Mutating a nanobody against PqqD

The target is coenzyme PQQ synthesis protein D (PqqD) from Eubacteriales: MIRKDLTIRYACGSYWIISTDVHLCTDASYHAPVMTNEAGYHIWNCLKKHFSIEETAETISGLYHISYENALQDTKEFILLLKQNGCMEEL

The starting nanobody, numbered sequentially along its chain like the target, is: QVQLVESGGGSVQAGGSLRLSCAASGSGEIFLYMGWYRQAPGKQRELVAAINDNGGPRYADFVKGRFTISRDNAKNTVYLQMNSLKPEDTAVYYCKAISVDYEDYPNFEMYWGQGTQVTVSS

Modelled complex:
Amino acid sequence: MIRKDLTIRYACGSYWIISTDVHLCTDASYHAPVMTNEAGYHIWNCLKKHFSIEETAETISGLYHISYENALQDTKEFILLLKQNGCMEEL
Amino acid sequence: QVQLVESGGGSVQAGGSLRLSCAASGSGEIFLYMGWYRQAPGKQRELVAAINDNGGPRYADFVKGRFTISRDNAKNTVYLQMNSLKPEDTAVYYCKAISVDYEDYPNFEMYWGQGTQVTVSS
Repeated sequence: MIRKDLTIRYACGSYWIISTDVHLCTDASYHAPVMTNEAGYHIWNCLKKHFSIEETAETISGLYHISYENALQDTKEFILLLKQNGCMEEL
Repeated sequence: QVQLVESGGGSVQAGGSLRLSCAASGSGEIFLYMGWYRQAPGKQRELVAAINDNGGPRYADFVKGRFTISRDNAKNTVYLQMNSLKPEDTAVYYCKAISVDYEDYPNFEMYWGQGTQVTVSS
């Protein structure tokens, strides 16, 4: 589950996951905006709407005309990025 | 605003065939993905087959070549041709669609149909 205090915005040719909560900036696991690309933006939107990893991969596969397996890998990699940067809620 | 209407379910003897149809309604919607899921009593809903608007089909392992998914993009309709049916295929079959709406910015929505009963008797 993505943290509810996070949003994603397009700026300077990239997508940025940012916090609207100032106190998040003091969290040892999250210190700066997280940069991603257009594919990451679409994965983000799916996850924010509570799509499963599989449903997200189905969506990305259709959107970019790539195999389900490649889309699933991309989705898993994006989720790992979120976890490594403190963007996921515990539970 | 999007509605998924399934049809083609019913009762058939083992070895028989059925063709399911699911039509999606909605103005200005683009359906990136359409698929079929099933749920037998006491079991979790599981994927049967899925197809995106430009990609190839994807099937659950249990299908083993017996079912064929196809879609008609002009009608926003997905079909499931079910051959060599087995009693184990007895379930409620649900249509699923994932749409994108470009009104403000790409927005994805997931829709489920009401389900259609498939019963395969020995």

All structures and effects here are computed, with each outcome drawn from a comparison of predicted interfaces rather than from measurement.

The first trial changes the nanobody's F to W at position 108, in CDR3, and is predicted to weaken binding relative to the starting design, our initial reference. Neither version settles into a reliable pose, so no contact can explain why the larger ring fares worse.

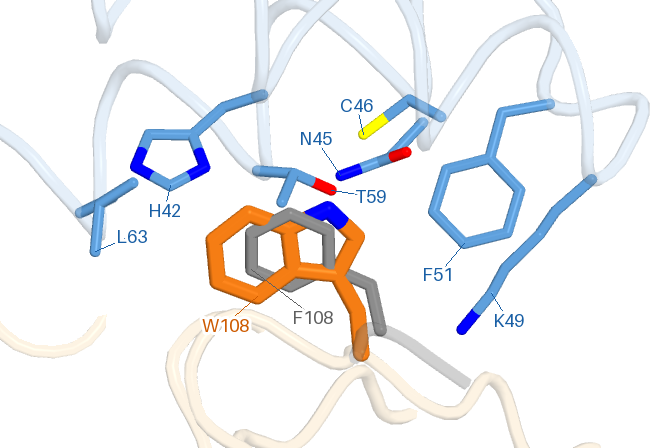
F to W at position 108, with the old side chain in gray, the new one in orange, and target residues including N45, F51 and L63 in blue. Each close-up shows one of several predicted models, with close polar atoms joined by dashes; the description keeps to bonds found in a majority of the models.

Trial 2, R to W at position 58 in CDR2, is predicted to be deleterious. It trades a flexible positive side chain for a bulky aromatic one, but the nanobody's placement remains uncertain and the cause is unclear.

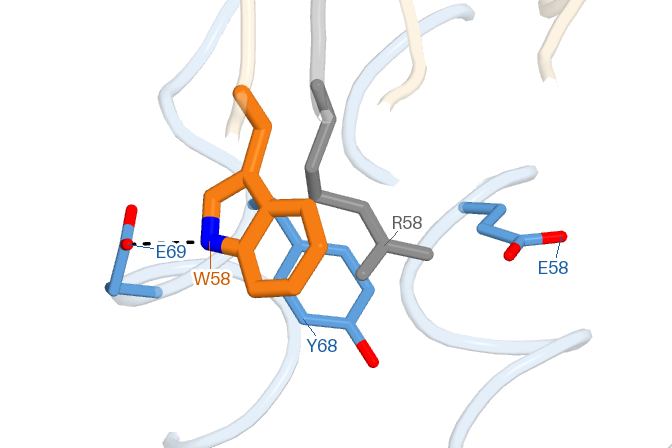
R to W at position 58, with target residues E58, Y68 and E69.

Trial 3 combines L to V at position 32 in CDR1 with R to Y at position 58. Predicted binding is reduced. There is still no dependable pose to interpret, and the shorter aliphatic chain cannot be judged separately from the lost charge.

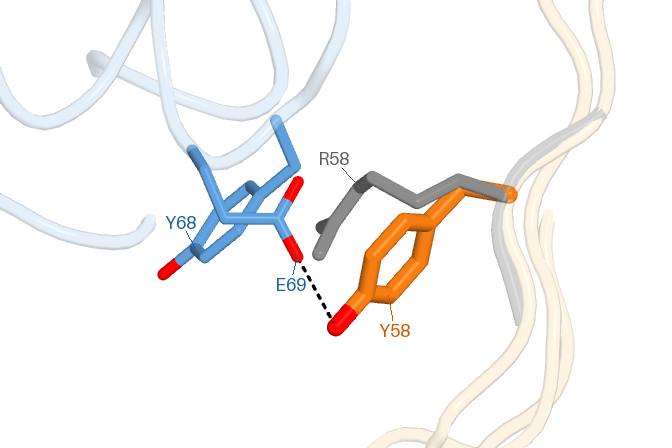
R to Y at position 58, with the old binder laid onto the new pose beside target residues Y68 and E69.

Trial 4, N to G at position 52 in CDR2, is predicted to strengthen binding, and this design becomes the reference. The nanobody now takes up a defined pose, although G52 has no consistent contact with the target. The benefit is presumably indirect: glycine may free up room or let the loop adopt a more suitable shape.

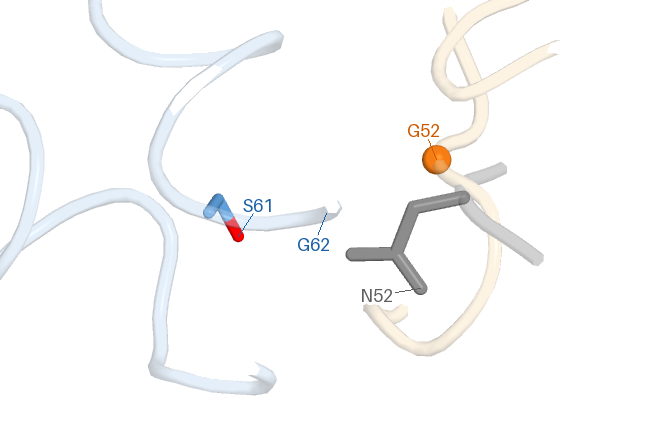
N to G at position 52, with target residues S61 and G62.

Trial 5 pairs N to G at position 54 in CDR2 with P to A at position 106 in CDR3. The modelled interaction gets much stronger, and both mutations enter the reference. N54 lay against the target's H65 and hydrogen bonded to it, whereas glycine only grazes it. A106 keeps proline's contact with target Y41 but gives up H42, and the nanobody's F108 now reaches target N45.

Both mutated sites lose contacts, so direct interactions hardly explain the gain. The two substitutions allow more backbone freedom, which may help the loops settle, but their shares cannot be separated.

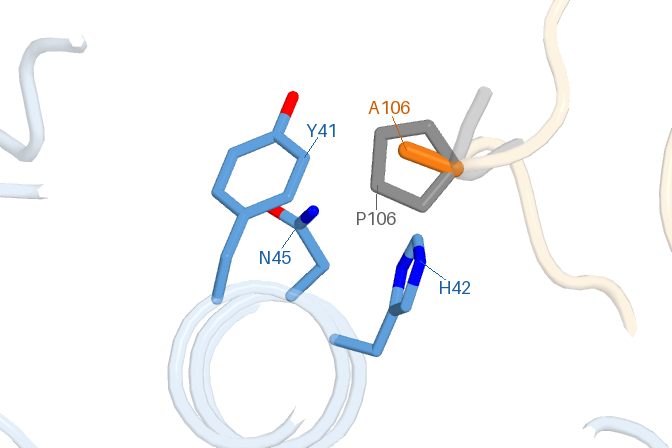
P to A at position 106, with target residues Y41, H42 and N45.

Trial 6, L to F at position 32, is predicted to be highly damaging. Leucine rests against the target's G62 and L63, and with phenylalanine the pose becomes unreliable. A target glycine lets a side chain come very close to the helix, and leucine probably fits that surface better than a rigid ring does.

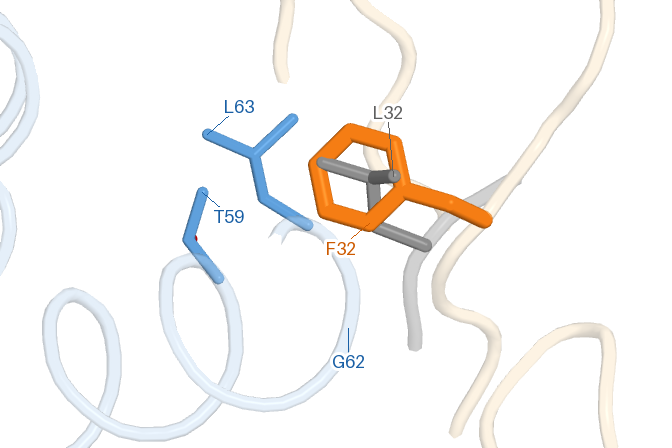
L to F at position 32, with target residues T59, G62 and L63.

In trial 7, Y to H at position 33 in CDR1, predicted binding is sharply reduced. Both rings lie against target E58, and the nanobody's Y37 gains a hydrogen bond to that residue. However, its K96 stops nestling against target E55, and its F108 backbone loses a hydrogen bond to target K49. The smaller, more polar ring may support the surrounding interface less well.

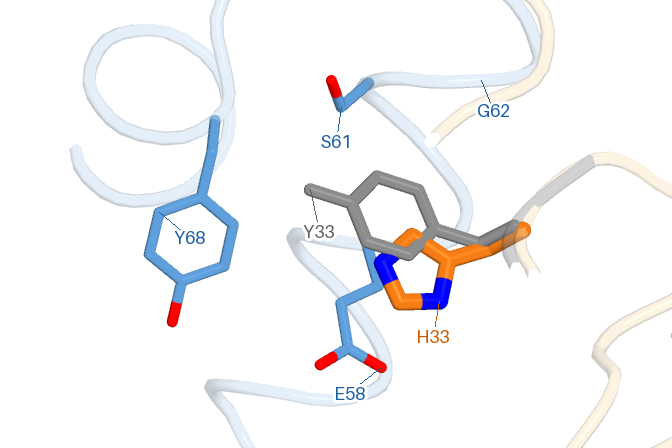
Y to H at position 33, with target residues E58, S61, G62 and Y68.

Trial 8 makes G to R at position 54 and Y to A at position 105 in CDR3, and is predicted to weaken binding. Arginine reaches target H65 and hydrogen bonds to it, but alanine only brushes H42 and L63, where tyrosine sat firmly on L63. The nanobody's L32 gains target T59, and its R58 bonds to target Y68. Meanwhile, its D53 and N107 lose hydrogen bonds to H65 and K49, respectively, and K96 loses its packing with E55. The new contacts apparently do not make up for these losses.

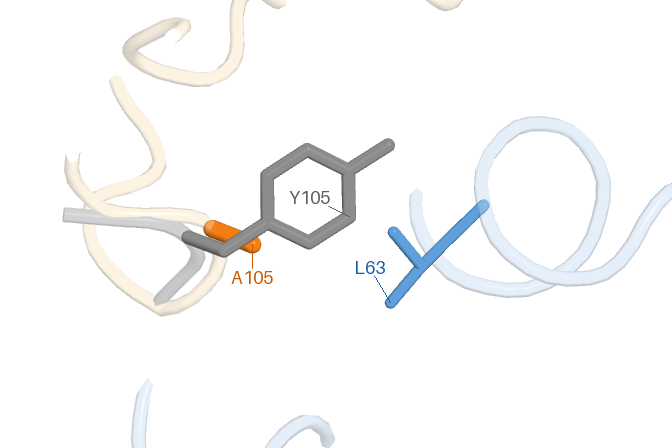
Y to A at position 105, with target residue L63.

Trial 9, G to E at position 54 with I to G at position 98 in CDR3, is predicted to be strongly deleterious. I98 covered the target's E55 and T59, while G54 only skimmed H65, and the variant has no trustworthy pose. Removing a hydrophobic side chain could leave a gap, though the added negative charge may also contribute.

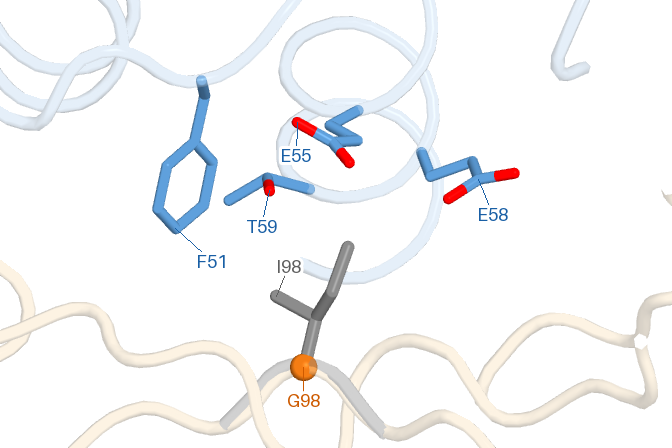
I to G at position 98, with the variant laid onto the earlier pose near target residues F51, E55, E58 and T59.

Trial 10 brings E to L at position 29 in CDR1 and Y to P at position 105. The modelled interaction gets much weaker. Neither residue at 29 engages the target steadily, and proline makes only glancing contact with target H42 and L63. As in trial 8, the nanobody's L32 gains T59, while its D53, K96 and N107 lose the same interactions. This repeated pattern points toward the missing tyrosine, although neither trial isolates it.

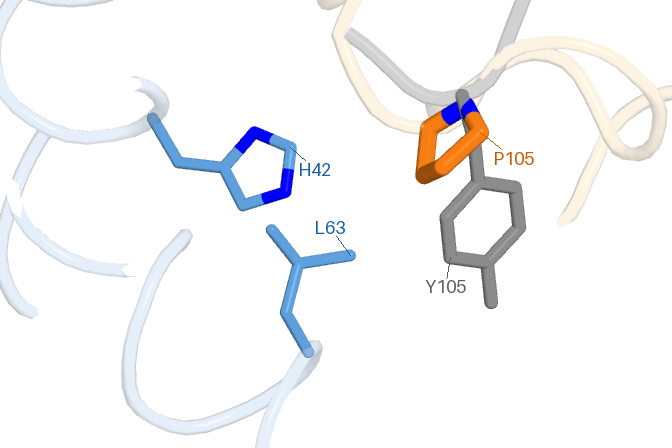
Y to P at position 105, with target residues H42 and L63.

Trial 11, D to N at position 53 in CDR2 with F to P at position 108, is predicted to be advantageous, and both mutations are carried forward. D53 touched and hydrogen bonded to target H65, while the neutral N53 rests on G62 and bonds to its backbone. Unlike aspartate, asparagine can donate a hydrogen bond to a backbone carbonyl.

F108 spread across target H42, N45, C46, F51, T59 and L63, with a backbone bond to K49. Proline keeps only F51 and T59, but the backbones of the nanobody's Y105 and A106 now bond to target H42 and N45, respectively, and its L32 gains T59. The compact proline may hold CDR3 in a shape that suits this helix, though neither mutation can claim the gain alone.

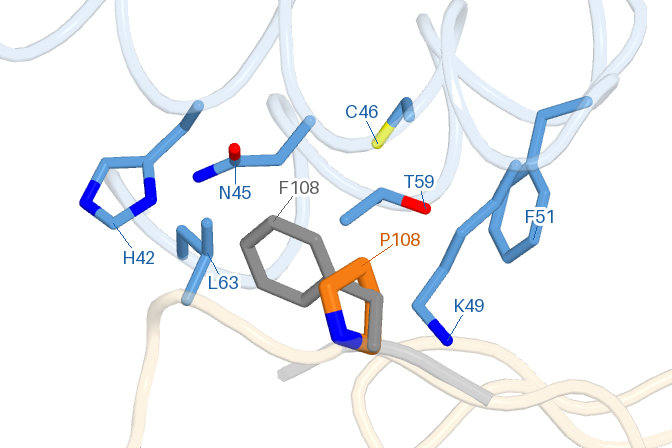
F to P at position 108, with target residues including H42, N45, F51 and T59.

Trial 12 combines Y to H at position 33 with Y to W at position 105. Predicted binding is greatly reduced. H33 stays against target E58, which gains a salt bridge from the nanobody's K96. Tryptophan, despite its size, makes only faint contact with target H42 and L63 and loses tyrosine's backbone bond to H42. Since histidine at 33 was costly by itself in trial 7, tryptophan's share is uncertain.

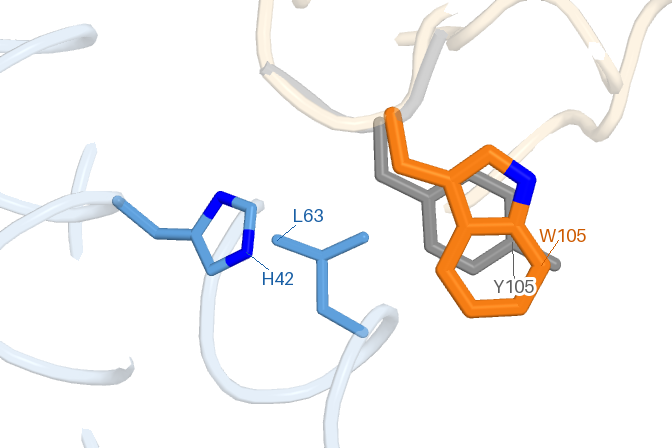
Y to W at position 105, with target residues H42 and L63.

Trial 13, L to I at position 32 with A to Y at position 106, is predicted to weaken binding substantially. Isoleucine keeps leucine's target partners, T59, G62 and L63. Tyrosine retains alanine's interactions with Y41 and N45, touches H42, and both contacts and hydrogen bonds to E38.

Elsewhere, the nanobody's N53 loses its bond to G62, and its K96 swaps a salt bridge with target E55 for one with E58, which Y37 and I98 also now contact. Either mutation may have nudged the nanobody into a poorer position despite the local gains.

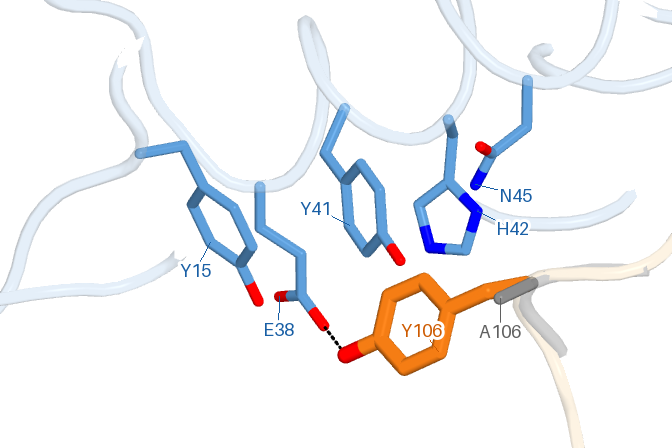
A to Y at position 106, with target residues including E38, Y41, H42 and N45.

With trial 14, L to Y at position 32 and N to L at position 107 in CDR3, the modelled interaction gets far weaker. Tyrosine keeps target G62 and L63 but loses T59. L107 leans on target N45 and K49, yet its side chain cannot form asparagine's hydrogen bond to the lysine. The nanobody's Y37 and K96 gain bonds to E58 and its Y102 reaches H42, while N53 loses its G62 bond and K96 and I98 lose their packing with E55. Both a poorer fit at 32 and the lost polar partner for K49 could contribute.

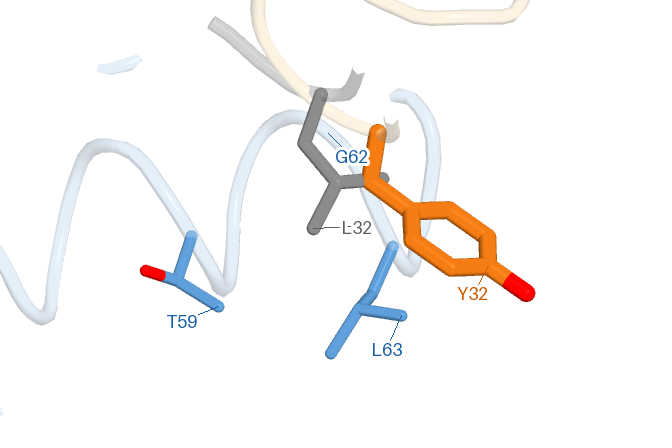
L to Y at position 32, with target residues T59, G62 and L63.

Trial 15, Y to H at position 33 with N to L at position 53, is predicted to be deleterious. Histidine again lies against target E58. Leucine moves to target H65, giving up asparagine's contact and hydrogen bond with G62. The nanobody's K96 gains a salt bridge to E58 and loses its packing with E55. Given histidine's earlier results, the decline cannot be pinned on leucine.

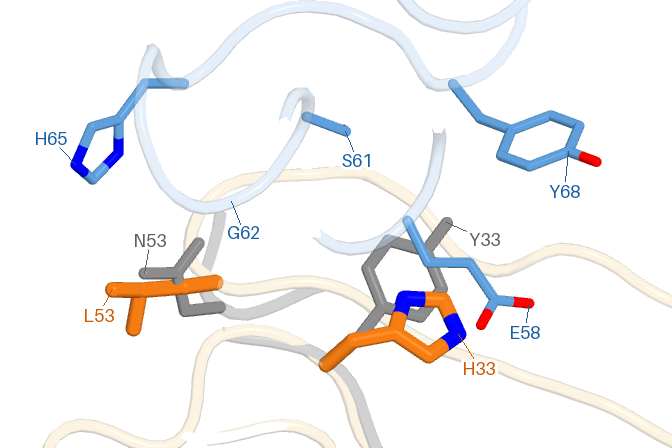
Y to H at position 33 and N to L at position 53, with target residues including E58, G62 and H65.

Trial 16 introduces V to F at position 100 and M to F at position 110, both in CDR3, and is predicted to be severely damaging. Valine sat against target L63, and methionine against F51 and E55. With both replaced, the nanobody can no longer be placed with confidence. One or both rings may be too bulky for spaces that suit a small valine and a pliable methionine.

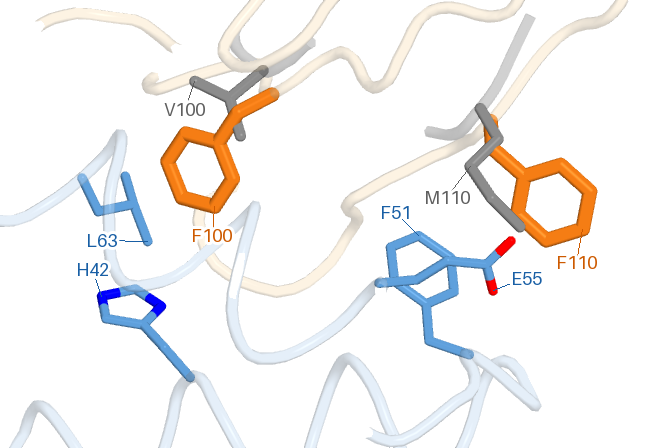
V to F at position 100 and M to F at position 110, with target residues H42, F51, E55 and L63.

Trial 17, N to W at position 107, is predicted to weaken binding. Tryptophan lies along target K49 but loses the hydrogen bond that asparagine made to it. Together with the leucine in trial 14, this suggests that the lysine is better served by a polar acceptor than by nonpolar contact.

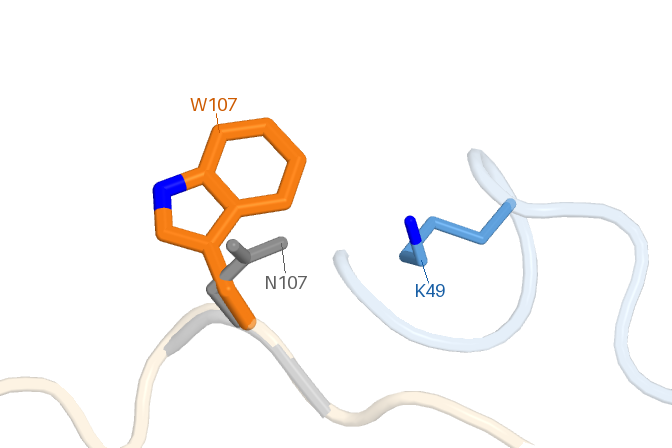
N to W at position 107, with target residue K49.

The best design overall is the reference from trial 11, with a confidently modelled interface and predicted binding far stronger than at the start. It carries N to G at positions 52 and 54, D to N at position 53, P to A at position 106 and F to P at position 108.

Its sequence is: QVQLVESGGGSVQAGGSLRLSCAASGSGEIFLYMGWYRQAPGKQRELVAAIGNGGGPRYADFVKGRFTISRDNAKNTVYLQMNSLKPEDTAVYYCKAISVDYEDYANPEMYWGQGTQVTVSS

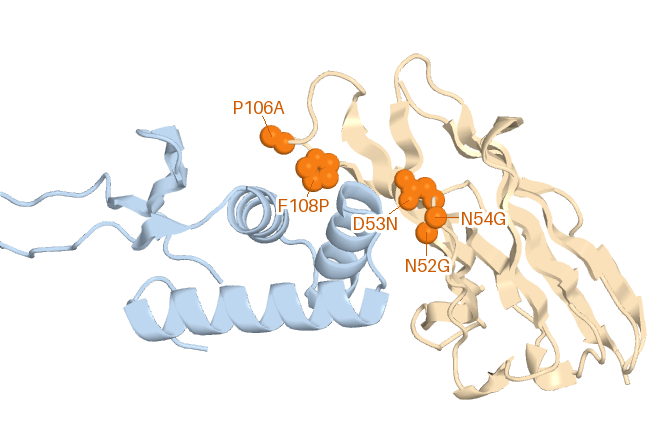
The final complex, with the target in pale blue, the binder in pale orange and the side chains that differ from the start as orange spheres.

For this target, the predictions favor closely fitted hydrophobic side chains around its F51, T59, G62 and L63, supplied by the nanobody's L32, V100, Y105, P108 and M110. Beside that patch, the nanobody's Y33 lies against target E58, and its I98 against E55. They also favor small residues in the loops: glycine at 52 and, on the evidence of paired mutations, glycine at 54, alanine at 106 and proline at 108.

Polar partners complete the modelled interface. The nanobody's N53 bonds to the backbone of target G62, its N107 to K49, and the backbones of its Y105 and A106 to H42 and N45. Salt bridges join its R58 to target E58, its K96 to E55 and its E109 to K49.

The clearest things to avoid are phenylalanine at 32, histidine at 33 and tryptophan at 107, each predicted to weaken binding on its own. Paired mutations also argue against replacing Y105, removing the side chain at 98, or adding rings at 100, 106 and 110. Extra contacts are a poor guide here, since several variants gain them while disturbing the arrangement that the predictions favor.